# Designing a nanobody against a YdhG-like domain-containing protein

The target is a YdhG-like domain-containing protein from Gammaproteobacteria.

Target sequence: MKGNDTLDLISIANSLEEFIQTCVPDSTKVSKYGGALFTLKPEEKEGQFCGVFIYSAHVQLSFSNGPQLKDERRVLSGSGKSRRHINFKDIDTIDYDYLKDLICQAALL

Starting nanobody, numbered sequentially along the chain: QVQLVESGGGLVQPGRSLRLSCAASGYSDDFGVMAWYRQAPGKQRELVASIGILGSPDYADSVKGRFTISRDNGKNTVYLQMNSLKPEDTAVYYCNVGLDEYWGQGTQVTVSS

A model of the two together, with the target as the first chain:
Amino acid sequence: MKGNDTLDLISIANSLEEFIQTCVPDSTKVSKYGGALFTLKPEEKEGQFCGVFIYSAHVQLSFSNGPQLKDERRVLSGSGKSRRHINFKDIDTIDYDYLKDLICQAALL
Amino acid sequence: QVQLVESGGGLVQPGRSLRLSCAASGYSDDFGVMAWYRQAPGKQRELVASIGILGSPDYADSVKGRFTISRDNGKNTVYLQMNSLKPEDTAVYYCNVGLDEYWGQGTQVTVSS
């Protein structure tokens, strides 16, 4: 397994997953798609609100109902009907205060 | 443009094995999770197995212990080894990358006496 780049991506993913759990303590983490999905209703697809997925060169935070989120700083990417995401290559670029707002909005949908 | 080409399907007797392959081409160098789904007639498409870039596989309960997903990142290829096949495994099997973004055309697997 390759060293620093892989370890950096794992560290970013772990930080995001721990942060989501802190923001939404009642949520359940479900392993799926080689990553982590967070849901308030683990038996239903409708309860999934975000997930963390490792790519080859970044970690993606994906929101299941992205277009419904209020994103004043316009940090969300994606052109699909339902999913929007933020890609992180460096743990120092995570704006946790803004991210908390997005995560809490997603969990209330 | 991204193309996903599945191969390895066919007609087999119960208890036999098949190995599916899916080669990805035209894909960018930022590559993530790969998965196999299946869809039987009259049923919804269901996840069979997924595997992340770091090789952490996950399986549907109905296939655990019988199916093995693997990937070769150097070839952008994902595999599904299907052992101890049952008639219930009959379906079109689809390769998938990028969560809901890219899908293959599907390969038929038929398990019948």
């Amino acid at each position: 397994m390759k060293g620093n780049d892989t370890l950096d991506l794992i560290s970013i993913a772990n930080s995001l997953e721990e942060f989501i759990q802190t923001c939404v303590p009642d949520s359940t983490k479900v392993s799926k798609y080689g990553g982590a999905l967070f849901t308030l209703k683990p038996e239903e697809k409708e309860g999934q609100f975000c997930g963390v997925f490792i790519y080859s060169a970044h970690v993606q935070l994906s929101f299941s109902n992205g277009p419904q989120l209020k994103d004043e700083r316009r940090v969300l990417s994606g052109s699909g009907k339902s999913r929007r995401h933020i890609n992180f290559k460096d743990i120092d670029t995570i704006d946790y205060d803004y991210l908390k707002d997005l995560i809490c909005q997603a969990a209330l949908l | 443009q991204v193309q996903l080409v599945e191969s390895g399907g066919g007609l087999v007797q119960p208890g036999r094995s098949l190995r599916l392959s899916c080669a990805a081409s035209g894909y960018s160098d930022d590559f993530g999770v790969m998965a196999w789904y299946r869809q039987a007639p009259g049923k919804q498409r269901e996840l069979v197995a997924s595997i992340g870039i770091l090789g952490s596989p996950d399986y549907a309960d109905s296939v655990k212990g019988r199916f093995t997903i693997s990937r070769d990142n150097g070839k952008n290829t994902v595999y599904l080894q299907m052992n101890s096949l049952k008639p219930e495994d009959t379906a079109v099997y689809y390769c998938n990358v990028g969560l809901d973004e890219y899908w293959g055309q599907g390969t038929q697997v038929t398990v019948s006496s």

Every structure and outcome here reflects a computed view of the interface, and none is a laboratory measurement.

1. Should the change D58L, in the binder's CDR2, be avoided? Prediction: Yes, binding is expected to drop sharply. In the starting design, D58 only grazes the target's strand residues S31 and K32. With leucine, the binder can no longer be placed reliably on the target. An acidic side chain may suit the neighborhood of a lysine better than a hydrophobic one, though such light contact hardly explains so large a loss. The starting design remains the current lead.

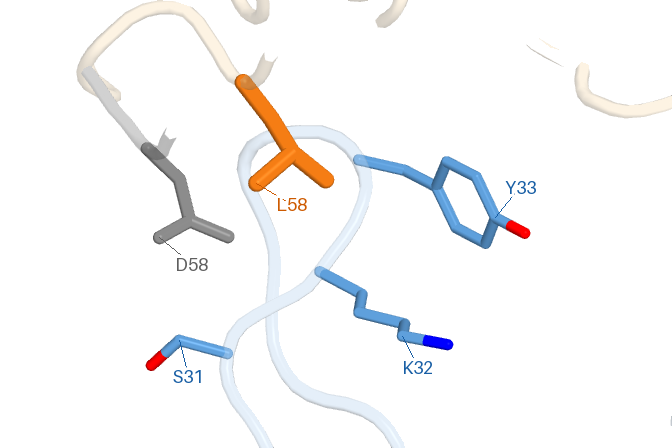
The binder's D58L change beside target S31, K32 and Y33, with the old side chain gray, the new one orange and target residues blue, as in all the close-ups. In every panel, a dashed line is a polar contact in that particular model; some don't hold up in repeat predictions, and the text doesn't count them.

2. Does S50M, also in CDR2, damage binding to the target? Prediction: It does; modelled binding suffers. Serine and methionine both rest against the target's loop residue Y33, but the surrounding contacts shift. Binder V33 and L99 lose that tyrosine, and binder L54 loses target I10. In exchange, V33 reaches target F53 and binder D58 meets Y33. The longer side chain probably crowds the tyrosine and unsettles the fit around it, and S50 stays.

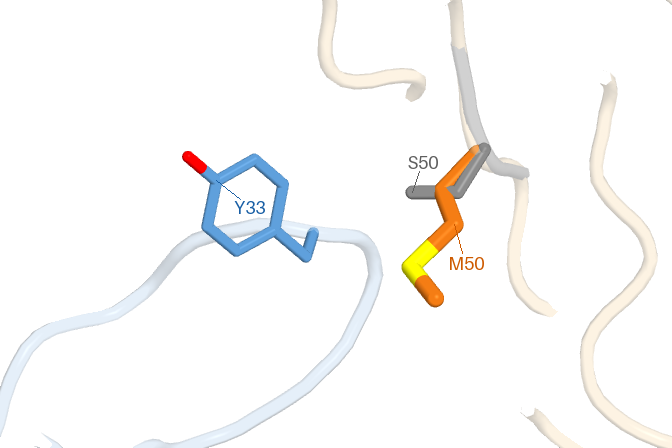
S50M next to target Y33, with the old binder superposed on the new pose.

3. How would I53V, in CDR2, change the binder's engagement with the target? Prediction: It strengthens the computed engagement. Isoleucine lies against target I54 and S56, whereas valine lies against Y55 and S56. Valine keeps the branched, hydrophobic character with one carbon fewer, which may let it sit more comfortably against this target loop. The design with V53 becomes the current lead.

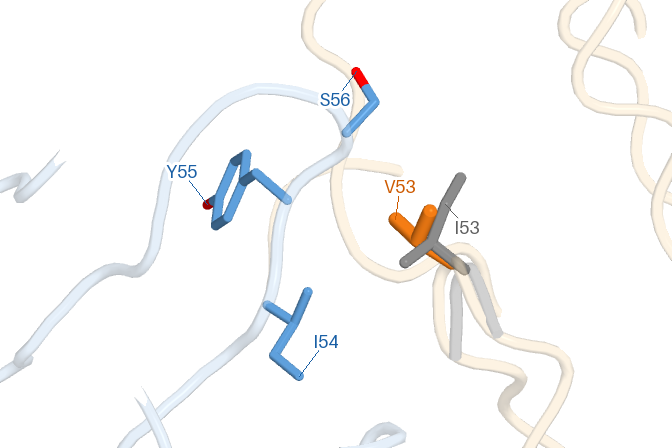
I53V with target I54, Y55 and S56.

4. Is S56K, in the binder's CDR2, a change to avoid? Prediction: Not necessarily; its expected effect is neutral. The binder's serine merely brushes target G34, and lysine brushes both G34 and S31. This position seems to lie at the edge of the interface, where a long, charged side chain can extend into solvent at little cost or benefit. The current lead keeps its serine.

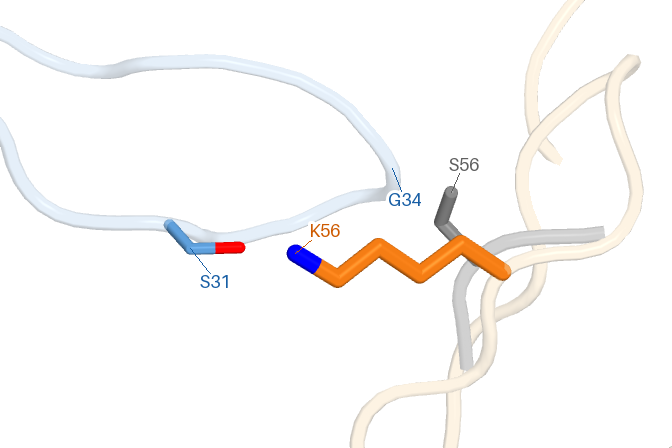
The binder's S56K change near target S31 and G34.

5. Does L99Q, in CDR3, harm binding? Prediction: It doesn't; modelled binding is stable. In the current lead, leucine touches target Y33, F53 and R83. Glutamine gives up the arginine but holds on to both aromatic residues. Its methylene groups can plausibly stand in for leucine against the rings, so the position need not be strictly hydrophobic. With nothing gained, L99 is retained.

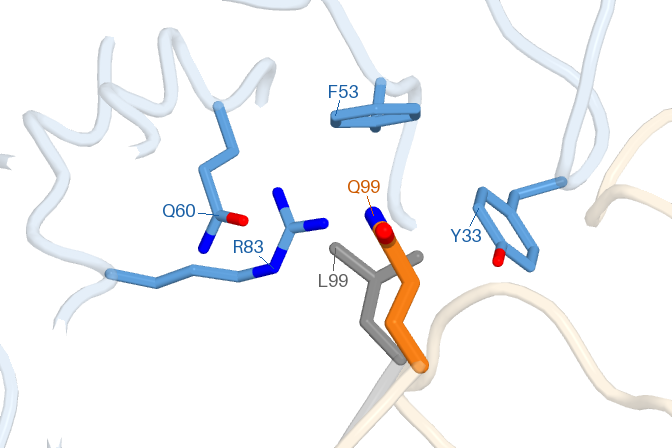
L99Q among target Y33, F53, Q60 and R83.

6. How would L99N alter the binder's engagement with the target? Prediction: It greatly weakens the expected engagement. Where leucine spans target Y33, F53 and R83, asparagine yields no dependable arrangement of the complex. Asparagine carries the same amide as the tolerated glutamine on a chain one methylene shorter. It may therefore offer too little nonpolar surface and bring its polar end too close to the rings. The change is dropped.

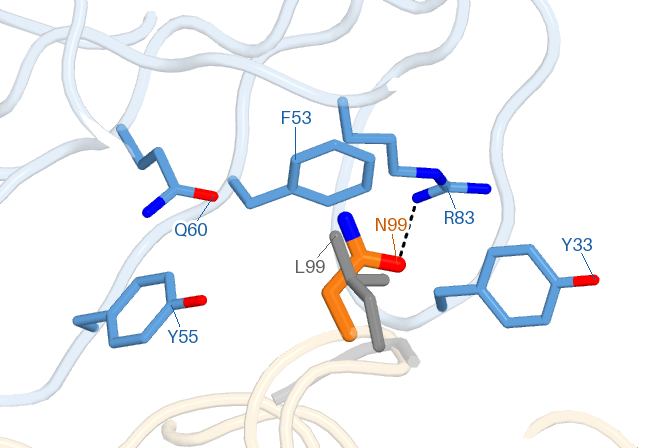
L99N with target Y33, F53, Y55, Q60 and R83.

7. Should D30F, in CDR1, be avoided? Prediction: Yes, computed binding falls steeply. The binder's aspartate nestles against target A57 and H58, forming hydrogen bonds to the A57 backbone and to the histidine. With phenylalanine, no convincing binding geometry emerges. A phenyl ring cannot replace those bonds and is much bulkier, and either difference could spoil the fit at this target loop. D30 remains in the current lead.

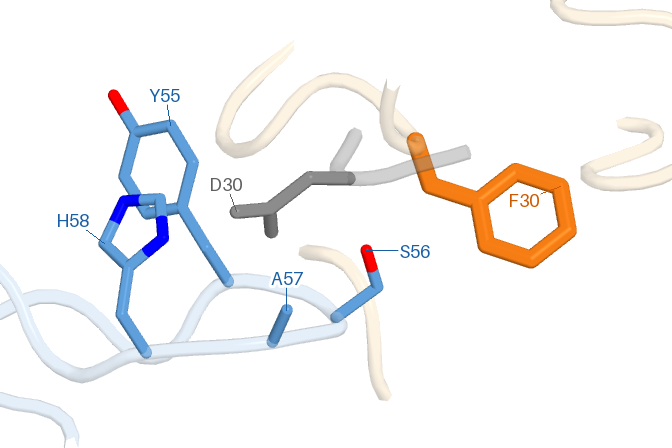
D30F beside target Y55, S56, A57 and H58.

8. Does L99Y, in CDR3, impair binding to the target? Prediction: It does; binding is expected to weaken. Tyrosine touches the same target residues as leucine, namely Y33, F53 and R83, so the contacts alone do not explain the decline. A large, rigid ring may simply fit less well here than leucine or glutamine. Aromatic residues on the target do not always call for an aromatic partner, and leucine stays.

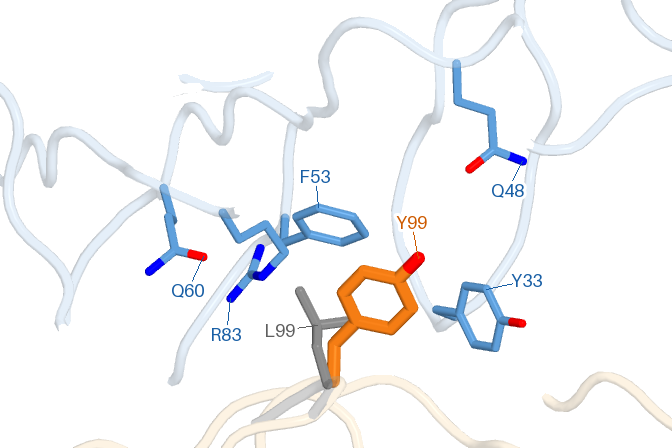
L99Y among target Y33, Q48, F53, Q60 and R83.

9. What would L54R, in CDR2, do to the binder's engagement? Prediction: It severely weakens the modelled engagement. Leucine leans on T6 and I10, which lie in a helix near the target's N-terminus. The arginine variant has no trustworthy placement on the target. The threonine's methyl group and the isoleucine offer a nonpolar surface that probably suits leucine far better than a long, charged side chain. The current lead keeps L54.

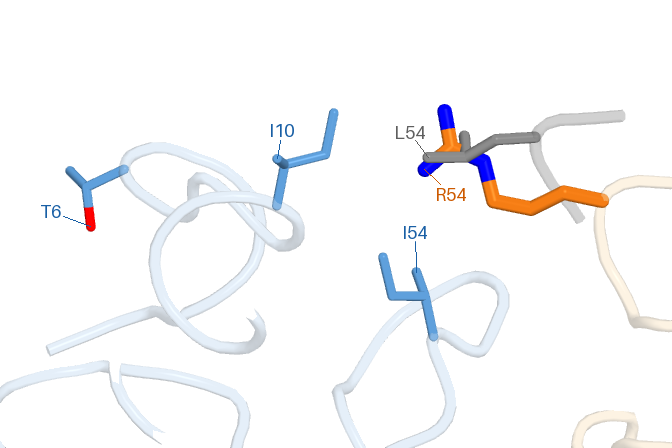
L54R near target T6, I10 and I54.

10. Should V53A, in CDR2, be avoided? Prediction: Yes, a large drop in binding is expected. Valine contacts target Y55 and S56, while alanine reaches only Y55. Binder L54 picks up target I54, but this evidently does not compensate. Together with round 3, the result suggests a narrow size preference, with isoleucine somewhat too large and alanine too small to fill the space. V53 is kept.

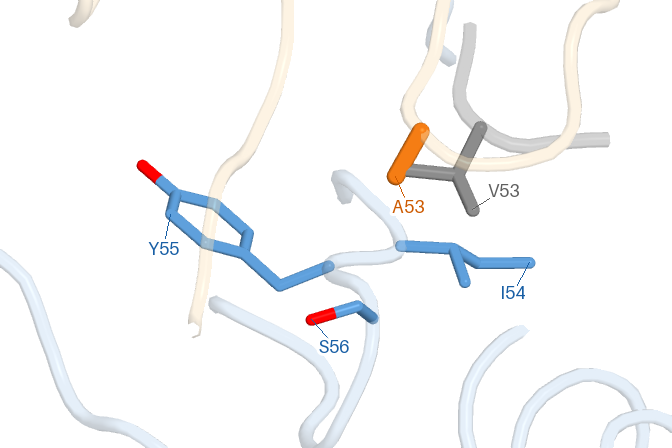
V53A with target I54, Y55 and S56.

11. Does S50E, in CDR2, damage binding? Prediction: It does; computed binding suffers badly. Serine sits against target Y33, and with glutamate the complex has no reliably defined pose. Methionine also fared worse here, so both results fit a site with little room. Glutamate may pay a further price for burying a charge beside the ring. The current lead retains S50.

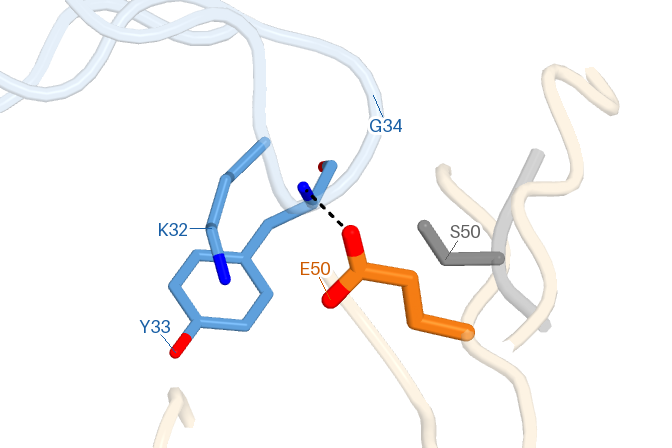
S50E beside target K32, Y33 and G34.

12. How would D30E, in CDR1, affect engagement with the target? Prediction: It weakens the expected engagement. Aspartate bonds to the target's A57 backbone and H58. Glutamate leaves both, lying instead against target Y55 and S56 and hydrogen bonding to that serine, including its backbone. Elsewhere, binder L54 trades target T6 for I54, binder V33 gains target F53, and the framework residue Y37 forms a hydrogen bond to target Y33. The charge is unchanged, so aspartate's shorter reach appears to matter, and D30 stays.

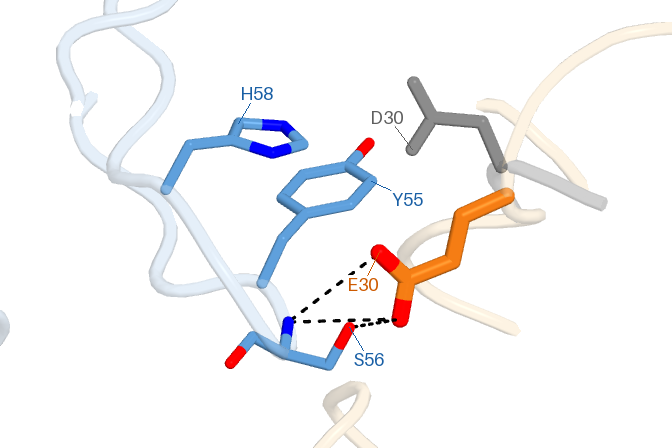
D30E with target Y55, S56 and H58, the old binder overlaid on the new pose.

13. Should the binder's CDR1 change V33P be avoided? Prediction: No, it greatly boosts modelled binding. Valine touches target Y33, while proline touches both Y33 and Y55. Other binder residues join in: A35 settles against Y33, Y37 hydrogen bonds to it, and the framework residue L47 gains target K32. Proline's ring often stacks well against aromatic side chains, and its restricted backbone may hold CDR1 in a suitable shape. The design carrying P33 and V53 becomes the current lead.

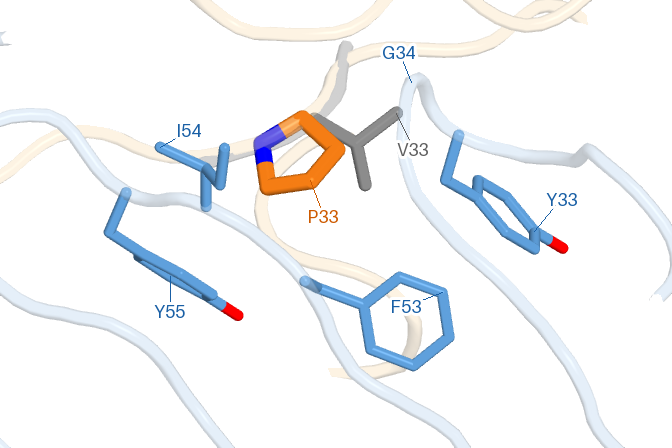
The binder's V33P change among target Y33, G34, F53, I54 and Y55.

14. Does F31L, in CDR1, hurt binding to the target? Prediction: It doesn't; binding is expected to hold steady. The binder's phenylalanine hydrogen bonds to target S56 through its main chain, including a backbone-to-backbone link. Leucine preserves that bonding. Because these atoms belong to the backbone, the aromatic ring appears dispensable for the contact. The current lead continues with F31.

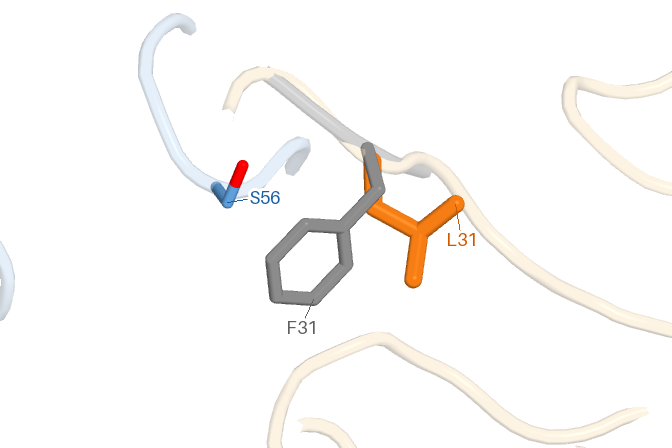
The binder's F31L change next to target S56.

15. How would F31V change the binder's engagement? Prediction: It leaves the computed engagement about the same. Valine is smaller still and branches close to the backbone, yet it maintains the same main-chain hydrogen bonding with target S56. This supports the view that backbone placement matters more here than side-chain size, at least among the hydrophobic residues tried. F31 is retained.

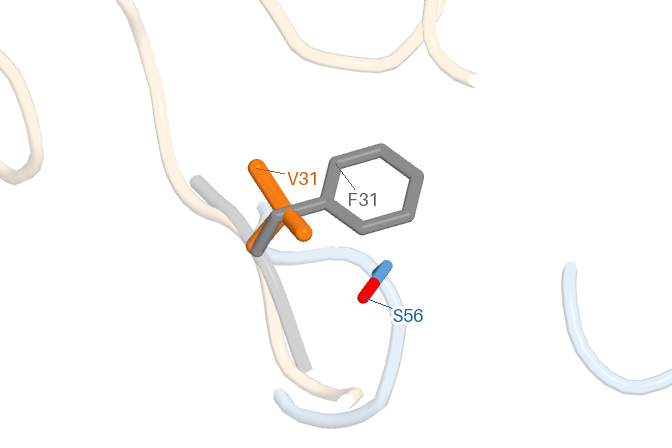
The binder's F31V change next to target S56.

16. Should L99N be avoided now that the binder carries P33? Prediction: Yes, modelled binding again drops sharply. Asparagine keeps leucine's contacts with target F53 and R83 but loses Y33. Binder P33 and A35 also come away from that tyrosine, and binder Y37 loses its hydrogen bond to it. P33 instead gains target G34 and F53, while binder S50 bonds to the G34 backbone. These replacements fall short, suggesting that position 99 helps hold together the whole cluster around Y33. Leucine stays.

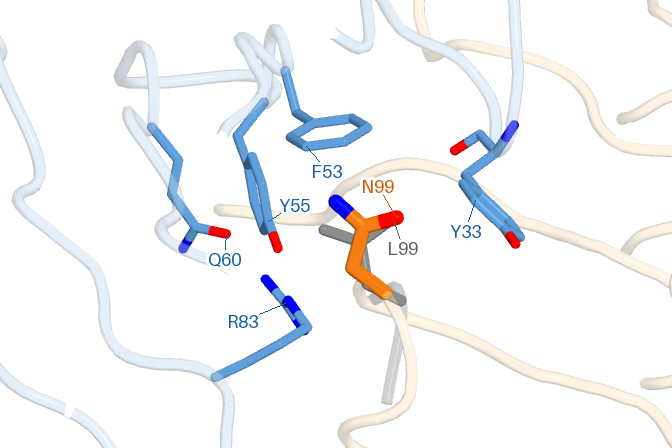
L99N in the P33 binder, with target Y33, F53, Y55, Q60 and R83.

17. Does L99E, in CDR3, damage binding? Prediction: It does; expected binding declines. Glutamate still touches target F53 and R83 and forms a salt bridge with the arginine, but it loses target Y33. Binder L47 also loses Y33, although binder N96 gains a hydrogen bond to it. The similarly sized glutamine kept Y33 and was tolerated in an earlier lead, so the charge may be drawing the side chain away from the tyrosine. The salt bridge does not make up the difference, and L99 remains.

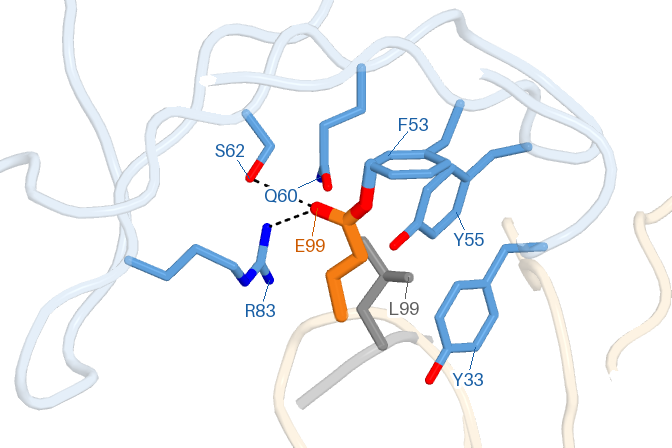
L99E among target Y33, F53, Y55, Q60, S62 and R83.

18. How would G32T, in CDR1, change engagement with the target? Prediction: It greatly weakens the modelled engagement. The binder's glycine only skims target Y55, and threonine makes fuller contact with it. However, binder D29 loses its backbone hydrogen bond to target S56, and binder D30 loses both its contact with target A57 and its bond to that backbone. Glycine probably permits a loop shape or close approach that threonine cannot. The current lead keeps G32.

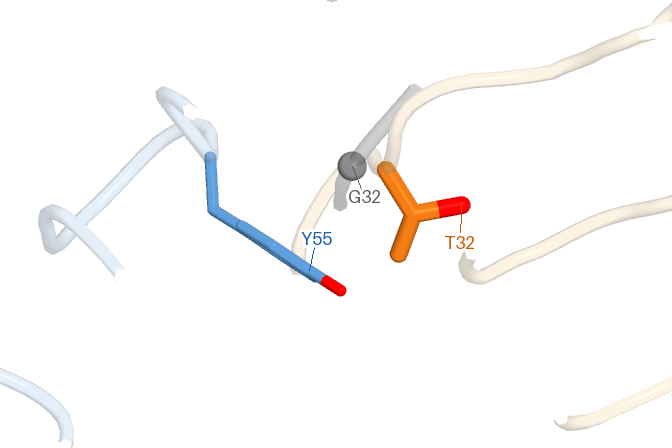
The binder's G32T change beside target Y55.

The best design overall carries I53V and V33P. It is predicted to bind far better than the starting nanobody, and its interface is modelled with confidence.

Final sequence: QVQLVESGGGLVQPGRSLRLSCAASGYSDDFGPMAWYRQAPGKQRELVASIGVLGSPDYADSVKGRFTISRDNGKNTVYLQMNSLKPEDTAVYYCNVGLDEYWGQGTQVTVSS

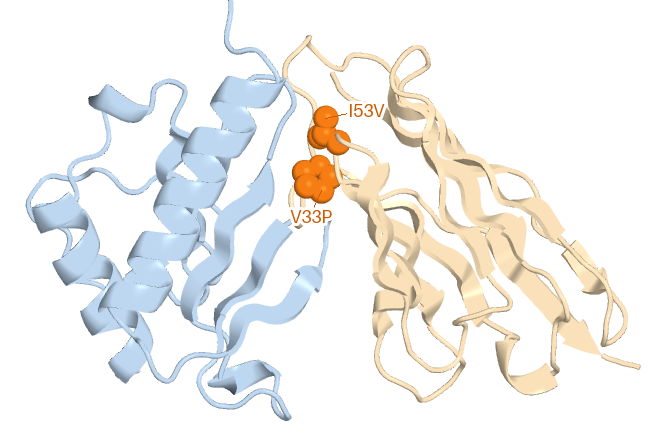
The whole final complex, with the target pale blue, the binder pale orange and the side chains that differ from the start shown as orange spheres.

The predictions favor a binder that closely surrounds target Y33. Binder P33, A35, L47, S50 and L99 all touch this tyrosine, while Y37 hydrogen bonds to it and S50 to its backbone. Proline is preferred at binder position 33, where it also meets target Y55, and small serine does better at 50 than methionine or glutamate. Position 99, which also faces target F53 and R83, favors a medium-sized, uncharged side chain with enough reach. Leucine works and glutamine was tolerated in an earlier lead, whereas asparagine, tyrosine and glutamate are best avoided. Binder D100 forms a salt bridge with R83, though its contribution is untested.

Along the target loop from Y55 to H58, the predictions favor aspartate at binder position 30, glycine at 32 and valine at 53, with larger side chains faring worse at each and alanine apparently too small at 53. Binder D29 and F31 hold target S56 through their backbones. On either side, they favor keeping binder L54 against the target's helical T6 and I10, and binder D58 beside target S31 and K32, avoiding arginine at the former and leucine at the latter. Binder positions 31 and 56 appear more forgiving. A new contact, even a salt bridge, is not expected to pay off if it disturbs the cluster around target Y33 or the hydrogen bonds along that loop.